# Editing a nanobody against dephospho-CoA kinase

The target is dephospho-CoA kinase from Verrucomicrobiota: MRLGLTGGIGCGKSTVVQVFREAGWRALETDRIVADLLDHDESVRSTLRARWPEVISSEGGLDRKKVAVRVFADEVELRWLEALLHPRVRQEWSDQIDADPQAEWLVEIPLLFEKRLETHFDLTVCVSSSYEIILRRMEGRGYSKSETEQRMCRQMPLADKMSRADHVIFNAGSIEFLKQQTTCLIQQLRQSPTKSD

The starting binder is a nanobody, numbered sequentially along its chain: EVQLVESGGGLVQAGGSLRLSCVASGITVSSAFLAWYRQPPGNERDWVATIGKIRTLYADSVKGRFTVSRDNAKNTLYLQMNSLEPEDTATYYCWDDWRQIWGQGTLVTVSS

Modelled complex:
């Protein structure tokens, strides 16, 4: 079974991913794939060095804060970076799934529906929360209300993600309640699995 | 070098059918993330359909009339268009999302 997981910023996607992993699912987070590409992929690093020499230190390490500054200030540079990374991220999770197609797979993709990537999954899950709770959690991570709202505007409205998803986990309670909700979903999926191959 | 070449466009009367082809080279259609878009005269490109590994998605305006399929042996993506309406008049493009590459387009004209 292949699940696509999405949800709003600050909604608890990482906790959901962890519960799936503990239940034996093979889980991929696209942010980790991006981090691995930036840290280890010679083609990506060479391309970044050619366009933004300042983001690679003399020791060869990538300064992610300098990357963030470049793309925050300039949408053209953001789109350029996305065009470099998105195809490689999609190739990576697609290749891993194809190498073990009998496993239970979860792929966390922030832009799952915006990019129509649900076409690659049997079912989709959206982790959601209320606006007030999202603001409070993001504040706890050091983001202002304005920064949080700006990030929310880069994605489709959370209500639209909820309506498109096959399952919704609404995270308005404790971490333990979120884990219980996730465990119940896993049990439900295993009782009535979908096979599309 | 990855290339997408569309063909099969032409003039058709309303209610008619056409099948468009997108021949790919440099990629394998069965493992690619491909879509059909269309650009009506004087307008921007609109999404038509996306074919993934498990399911196909269609724009609401074409659901039930258009069908996407693949022929892996010919490395070709198809768009079968039935019950054509004048509003379907556009240049139709094949798109590889992973490589960000457009085909050249093929013109479909639907006369009333």

All structures and binding effects described here are computed predictions, and none has been measured in a laboratory.

## T50L

The T50L mutant ranks far lower than the starting design, which serves as the initial reference. The binder's Thr50, in CDR2, only grazes the target's Arg116 and Thr119. With leucine there, the model cannot place the nanobody reliably. Leucine is bulkier and has no hydroxyl, so the position may need a small, partly polar side chain.

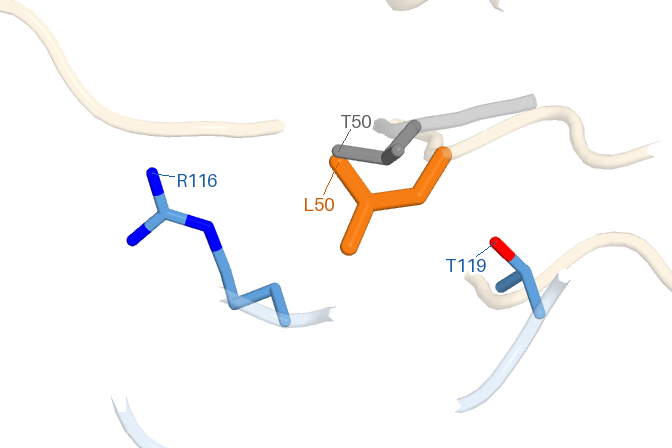
T50L beside the target's Arg116 and Thr119, with the old side chain gray, the new one orange and target residues blue. Each close-up shows one of several predicted models, with close polar atoms joined by dashes; the discussion ignores those that don't recur across predictions.

## L57V and W98I

Together, L57V and W98I are predicted to improve binding. In CDR2, Val57 keeps leucine's contacts with the target's Arg116, Glu118 and Thr119. In CDR3, Trp98 lies against a target helix at Arg90, Gln91 and Ser94, whereas Ile98 trades Ser94 for Pro87. The binder's Phe33 now reaches the target's Ser94, and its Thr50 settles against Arg116.

The smaller hydrophobic side chains may let the surfaces fit more closely, though neither edit can be credited alone. This mutant becomes the reference.

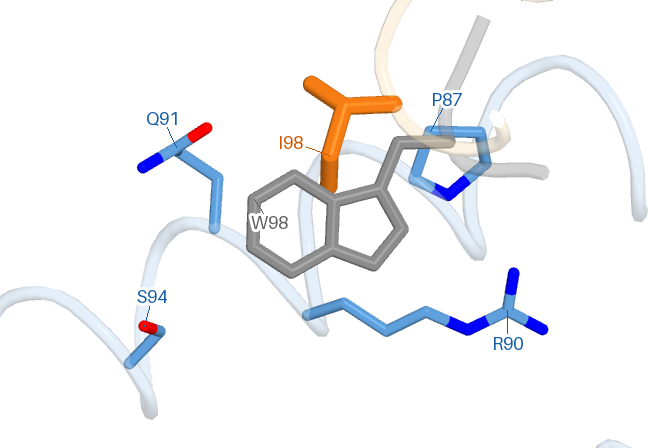
W98I with the target's Pro87, Arg90, Gln91 and Ser94.

## I54N

I54N sharply reduces predicted binding. The binder's Ile54, in CDR2, forms a backbone-to-backbone hydrogen bond with the target's Thr119 and rests on His120 and Phe121. The asparagine mutant has no dependable docking position. Asparagine could make the same backbone bond, so the likelier loss is the nonpolar surface that isoleucine offers to the two ring-bearing residues.

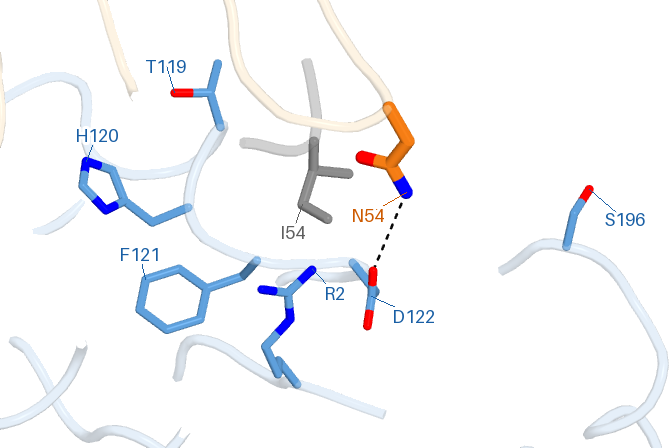
I54N among target residues including Thr119, His120, Phe121 and Asp122.

## T56Q

The T56Q mutant ranks higher than the reference and replaces it. The binder's Thr56, in CDR2, only brushes the target's Thr119, and the longer Gln56 does the same. The contacts do not explain the gain.

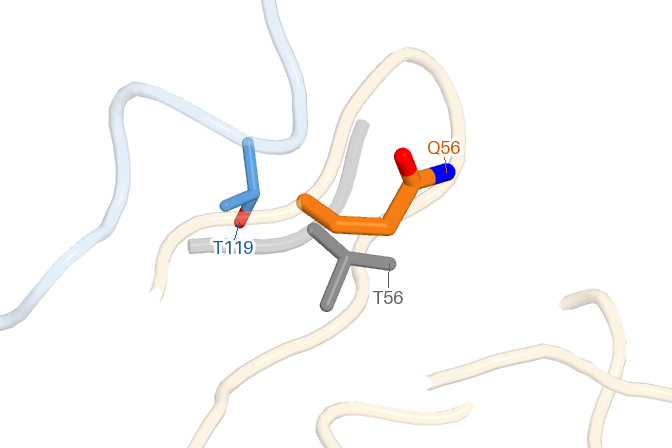
T56Q next to the target's Thr119.

## T50V, I51V and D97S

With T50V, I51V and D97S, the nanobody is much less likely to bind, by the model. In the reference, the binder's Thr50 leans on the target's Arg116, its Ile51 grazes Thr119, and its CDR3 residue Asp97 forms a salt bridge with Arg90.

The mutant's placement is uncertain. Serine cannot supply the charge for that bridge, and the valines remove a hydroxyl at position 50 and some bulk at 51. Any of these could contribute.

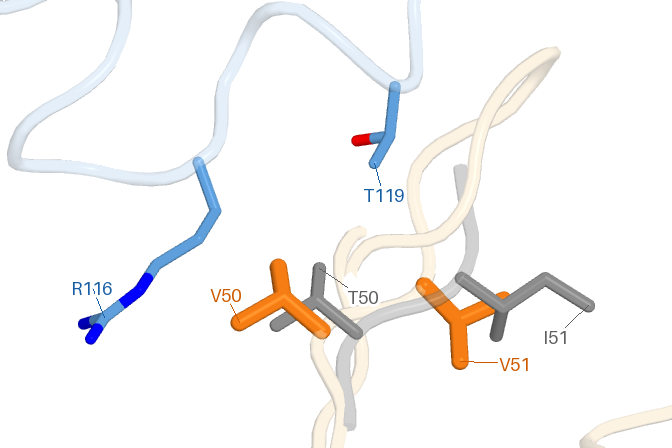
T50V and I51V near the target's Arg116 and Thr119, with the mutant laid onto the reference pose.

## F33I, K53G and R55K

The combination of F33I, K53G and R55K is predicted to impair binding severely. The binder's Phe33, in CDR1, contacts the target's Arg90, Trp93, Ser94, Leu117 and His120. In CDR2, Lys53 forms a salt bridge with the target's Asp98. Arg55 forms another with Asp166 and hydrogen-bonds to the target backbone at Glu118, Phe121 and Asp122.

No reliable complex emerges for the mutant. Isoleucine lacks the broad ring, glycine has no side chain, and lysine keeps arginine's charge without its spread of hydrogen-bond donors. Their shares of the loss cannot be separated.

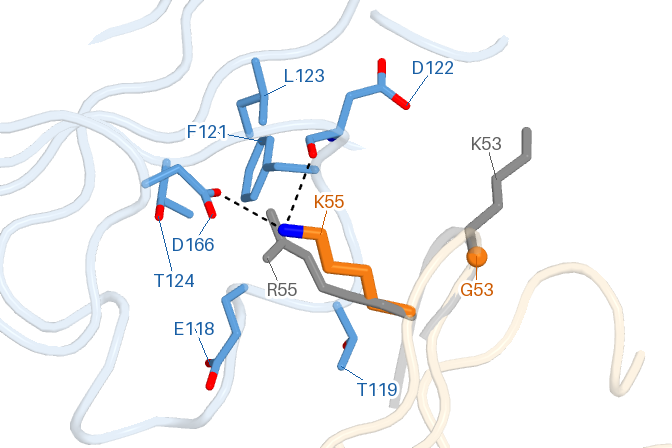
R55K and K53G with target residues including Glu118, Thr119, Phe121, Asp122 and Asp166.

## I54S and D97G

Predicted binding is greatly reduced by I54S with D97G. The nanobody adopts a different pose. Its residue 54 leaves the target's Thr119, His120 and Phe121 for Lys195, near the C-terminus, while Gly97 has no bridge to Arg90 and only skims Met162. Removing a hydrophobic contact and a charge pair together probably leaves too little to hold the original arrangement.

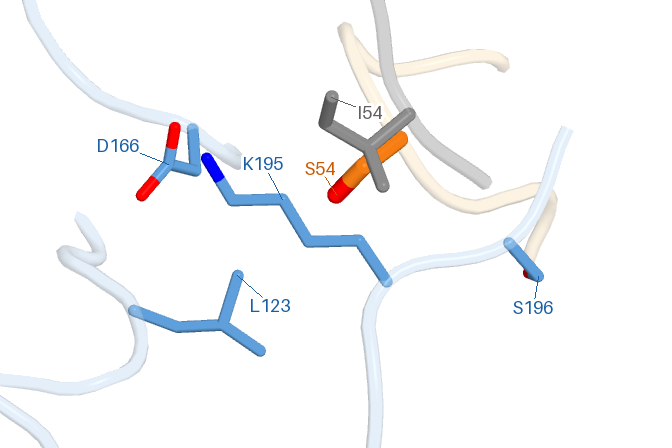
I54S with the target's Leu123, Asp166, Lys195 and Ser196, with the old binder laid onto the new pose.

## T50D and V57T

The mutant carrying T50D and V57T ranks far lower. The binder's Asp50 gains a salt bridge with the target's Arg116 and contacts Thr119, and its framework Tyr37 also hydrogen-bonds to Arg116. However, Thr57 keeps Glu118 while losing valine's contacts with Arg116 and Thr119.

The binder's Phe33 shifts from the target's Arg90, Trp93 and Ser94 toward Thr119, and Ile98 picks up His120. The new polar bonds apparently do not repay the disturbed nonpolar packing.

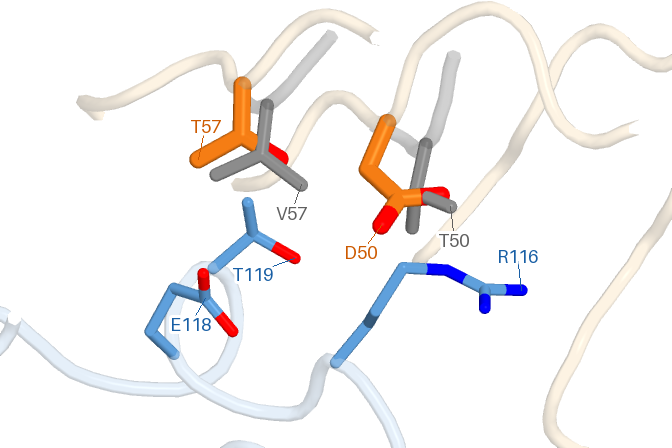
V57T and T50D with the target's Arg116, Glu118 and Thr119.

## T50Q, I51T and D97W

T50Q, I51T and D97W together make binding far less likely, by the model. No trustworthy pose is found, so the explanation rests on chemistry. The binder's Gln50 is longer than the threonine that fits against the target's Arg116, and Thr51 adds polarity to a position that hardly meets the target. Trp97 cannot replace aspartate's salt bridge with the target's Arg90. Which change matters most is unresolved.

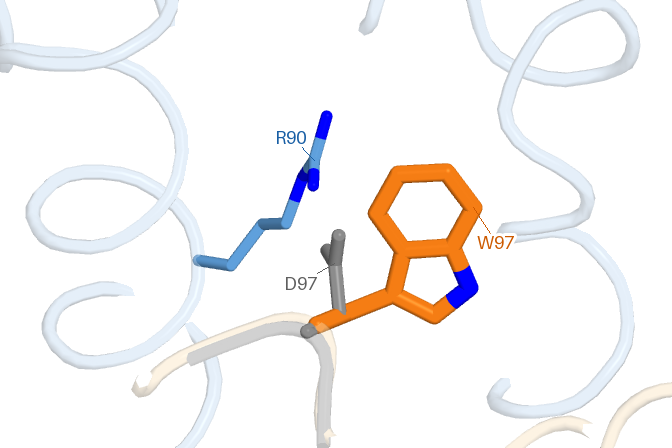
D97W beside the target's Arg90, with the mutant laid onto the reference pose.

## K53Q and D97W

Pairing K53Q with D97W lowers the ranking steeply. The binder's Gln53 keeps the backbone bond with the target's Thr119 and replaces lysine's like-charge approach to Arg2 with a hydrogen bond, but it loses the salt bridge to Asp98. The binder's Trp97 lies against the target's Arg90 without pairing with its charge, and Gln100 gains a hydrogen bond to the backbone of the target's Ala83.

These neutral contacts seem a poor exchange for the salt bridges, even with the repulsion relieved.

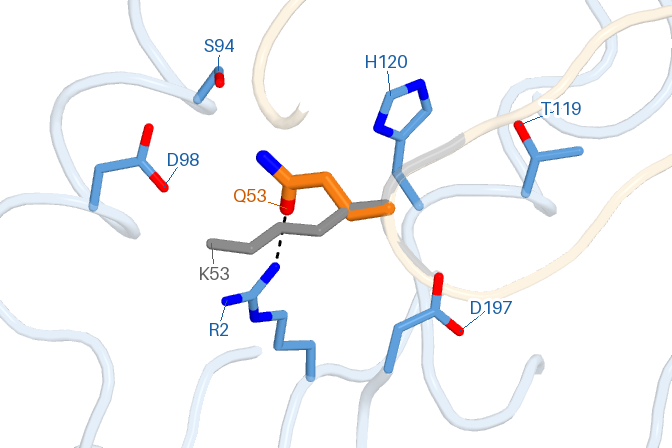
K53Q among target residues including Arg2, Ser94, Asp98 and Thr119.

## F33Y, T50W and I51D

Predicted binding is heavily reduced when F33Y, T50W and I51D are combined. The model settles on no clear binding mode. The binder's Tyr33 adds a hydroxyl to a ring that sits against the target's Trp93 and Leu117, and Trp50 may crowd the target's Arg116. Asp51 puts a charge where nanobodies usually tuck a hydrophobic side chain into their own fold. Each is a plausible cause.

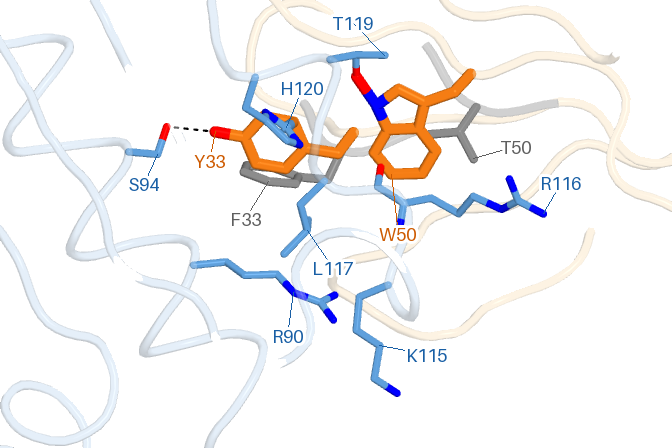
F33Y and T50W with target residues including Arg90, Ser94, Arg116, Leu117 and His120.

## I51Q and R55Y

I51Q plus R55Y is predicted to impair binding greatly. Again, the nanobody cannot be positioned with confidence. Its Tyr55 has no charge for the target's Asp166 and is unlikely to reproduce arginine's hydrogen bonds to the backbone at Glu118, Phe121 and Asp122. The binder's Ile51 has little target contact, so any harm from glutamine there may come through the shape of CDR2.

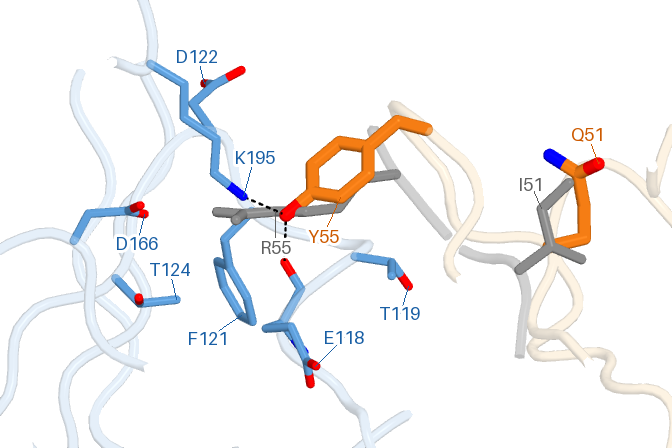
R55Y and I51Q with target residues including Glu118, Thr119, Phe121, Asp122 and Asp166.

## G52N and I98E

The G52N and I98E mutant ranks far below the reference. The binder's Gly52 lies just within reach of the target's Thr119 and His120, and its Ile98 rests on Pro87, Arg90 and Gln91. The mutant yields no convincing complex. Asparagine may crowd or bend CDR2, and glutamate gives up a nonpolar contact with the target's proline, even though a positive arginine is nearby.

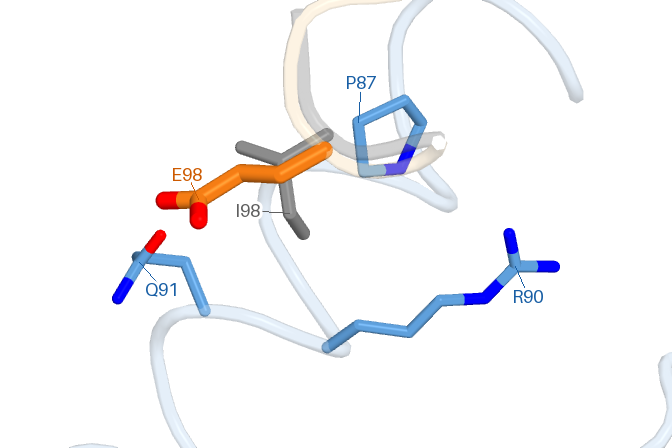
I98E with the target's Pro87, Arg90 and Gln91, with the mutant laid onto the reference pose.

## V57L, D97E and I98F

With V57L, D97E and I98F, predicted binding falls a long way. The binder's Leu57 meets the same target residues as valine, and Glu97 preserves the salt bridge to the target's Arg90. Phe98 keeps the target's Arg90 and Gln91 but loses Pro87.

The binder's Phe33 also parts from the target's Ser94, and its Thr50 from Arg116, undoing contacts that arrived with L57V and W98I. All the replacements are larger, which suggests that added bulk holds the surfaces apart.

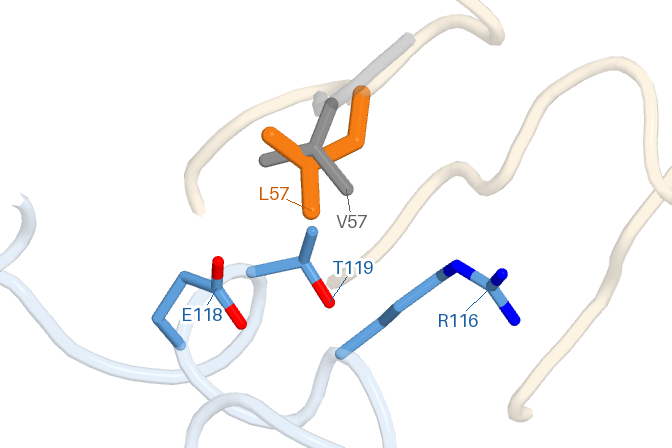
V57L with the target's Arg116, Glu118 and Thr119.

## S31K, A32G and Q100L

S31K, A32G and Q100L together make the nanobody more likely to bind, by the model. In CDR1, Ser31 has no steady target contact, while Lys31 just reaches the target's Asp98. Gly32 grazes the target's His120, as alanine does. In CDR3, Leu100 keeps glutamine's contact with the target's Pro87 and adds Ala83, while the binder's Ile98 loses Gln91.

Leucine plausibly suits the nonpolar alanine and proline, and lysine may add a weak attraction, but no edit is tested alone. All three are carried into the new reference.

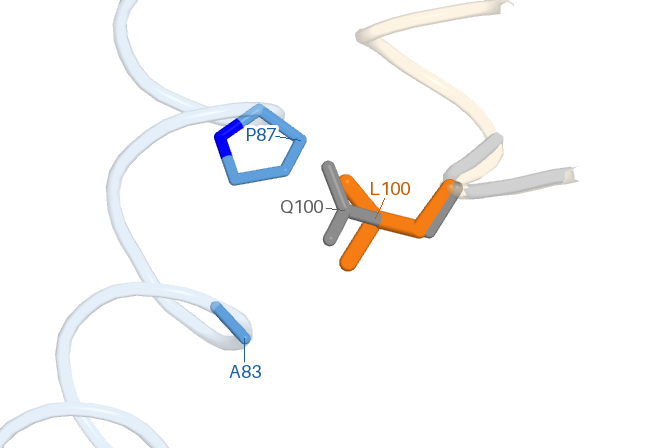
Q100L with the target's Ala83 and Pro87.

## I54R, Q56I and V57L

The mutant with I54R, Q56I and V57L ranks lower. The binder's Arg54 keeps isoleucine's contacts with the target's Thr119 to Asp122 and adds salt bridges to Asp122 and Asp197, but it also presses against the like-charged Arg2. Ile56 loses glutamine's faint contact with the target's Thr119, and Leu57 touches the same residues as valine.

Elsewhere, the binder's Lys53 gains a hydrogen bond to the target's Ser94, and its Leu100 loses Ala83. Repulsion and lost packing may outweigh the new bonds. The reference stands.

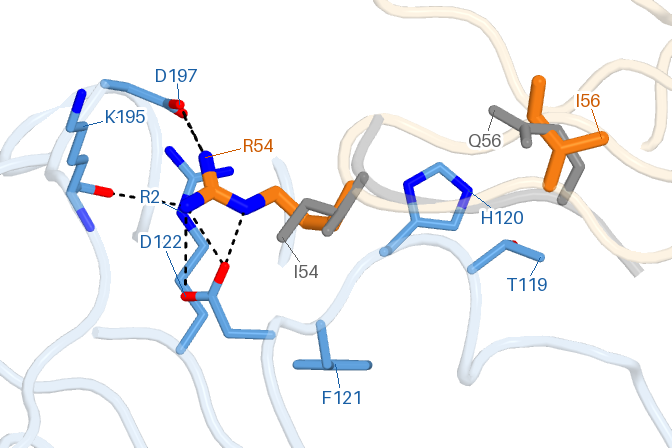
I54R and Q56I with target residues including Arg2, Thr119, His120, Phe121, Asp122 and Asp197.

## The final design and the target's preferences

The best design carries S31K, A32G, T56Q, L57V, W98I and Q100L. It ranks far higher than the start, and its interface is predicted with confidence.

Its sequence is: EVQLVESGGGLVQAGGSLRLSCVASGITVSKGFLAWYRQPPGNERDWVATIGKIRQVYADSVKGRFTVSRDNAKNTLYLQMNSLEPEDTATYYCWDDIRLIWGQGTLVTVSS

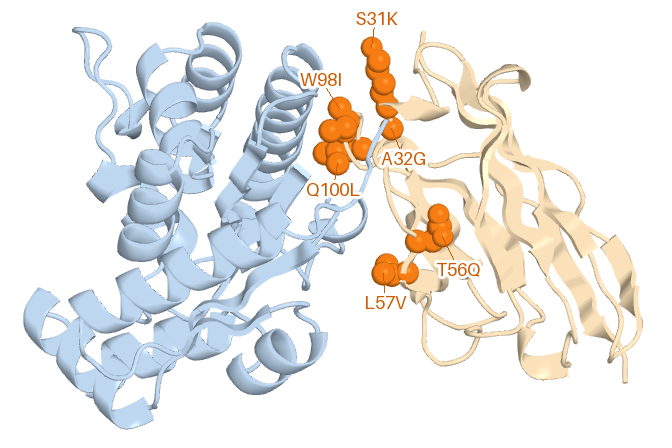
The whole final complex, with the target pale blue, the binder pale orange and side chains that differ from the start as orange spheres.

The predictions favor a CDR2 that follows the target from Arg116 to Asp122, with binder residues 53 to 55 bonded to the backbone of Thr119. On the binder, they favor a hydrophobic Ile54 against His120 and Phe121, a small Thr50 beside framework Trp47 at Arg116, a compact Val57, and glutamine over threonine at 56.

Along the target's helix from Ala83 to Asp98, they favor the binder's aromatic Phe33, which also spans across to Leu117 and His120, and aliphatic Ile98 and Leu100 around Pro87. The preferred charge pairs join the binder's Lys53, Arg55 and Asp97 to the target's Asp98, Asp166 and Arg90, respectively.

The predictions disfavor leucine at binder position 50 and asparagine at 54, each tested alone. Combined edits also argue against removing the charge pairs, replacing Ile51 or Gly52, and adding bulk at 57 or 98. Extra salt bridges do not improve predicted binding in the mutants that gain them while losing nonpolar contacts.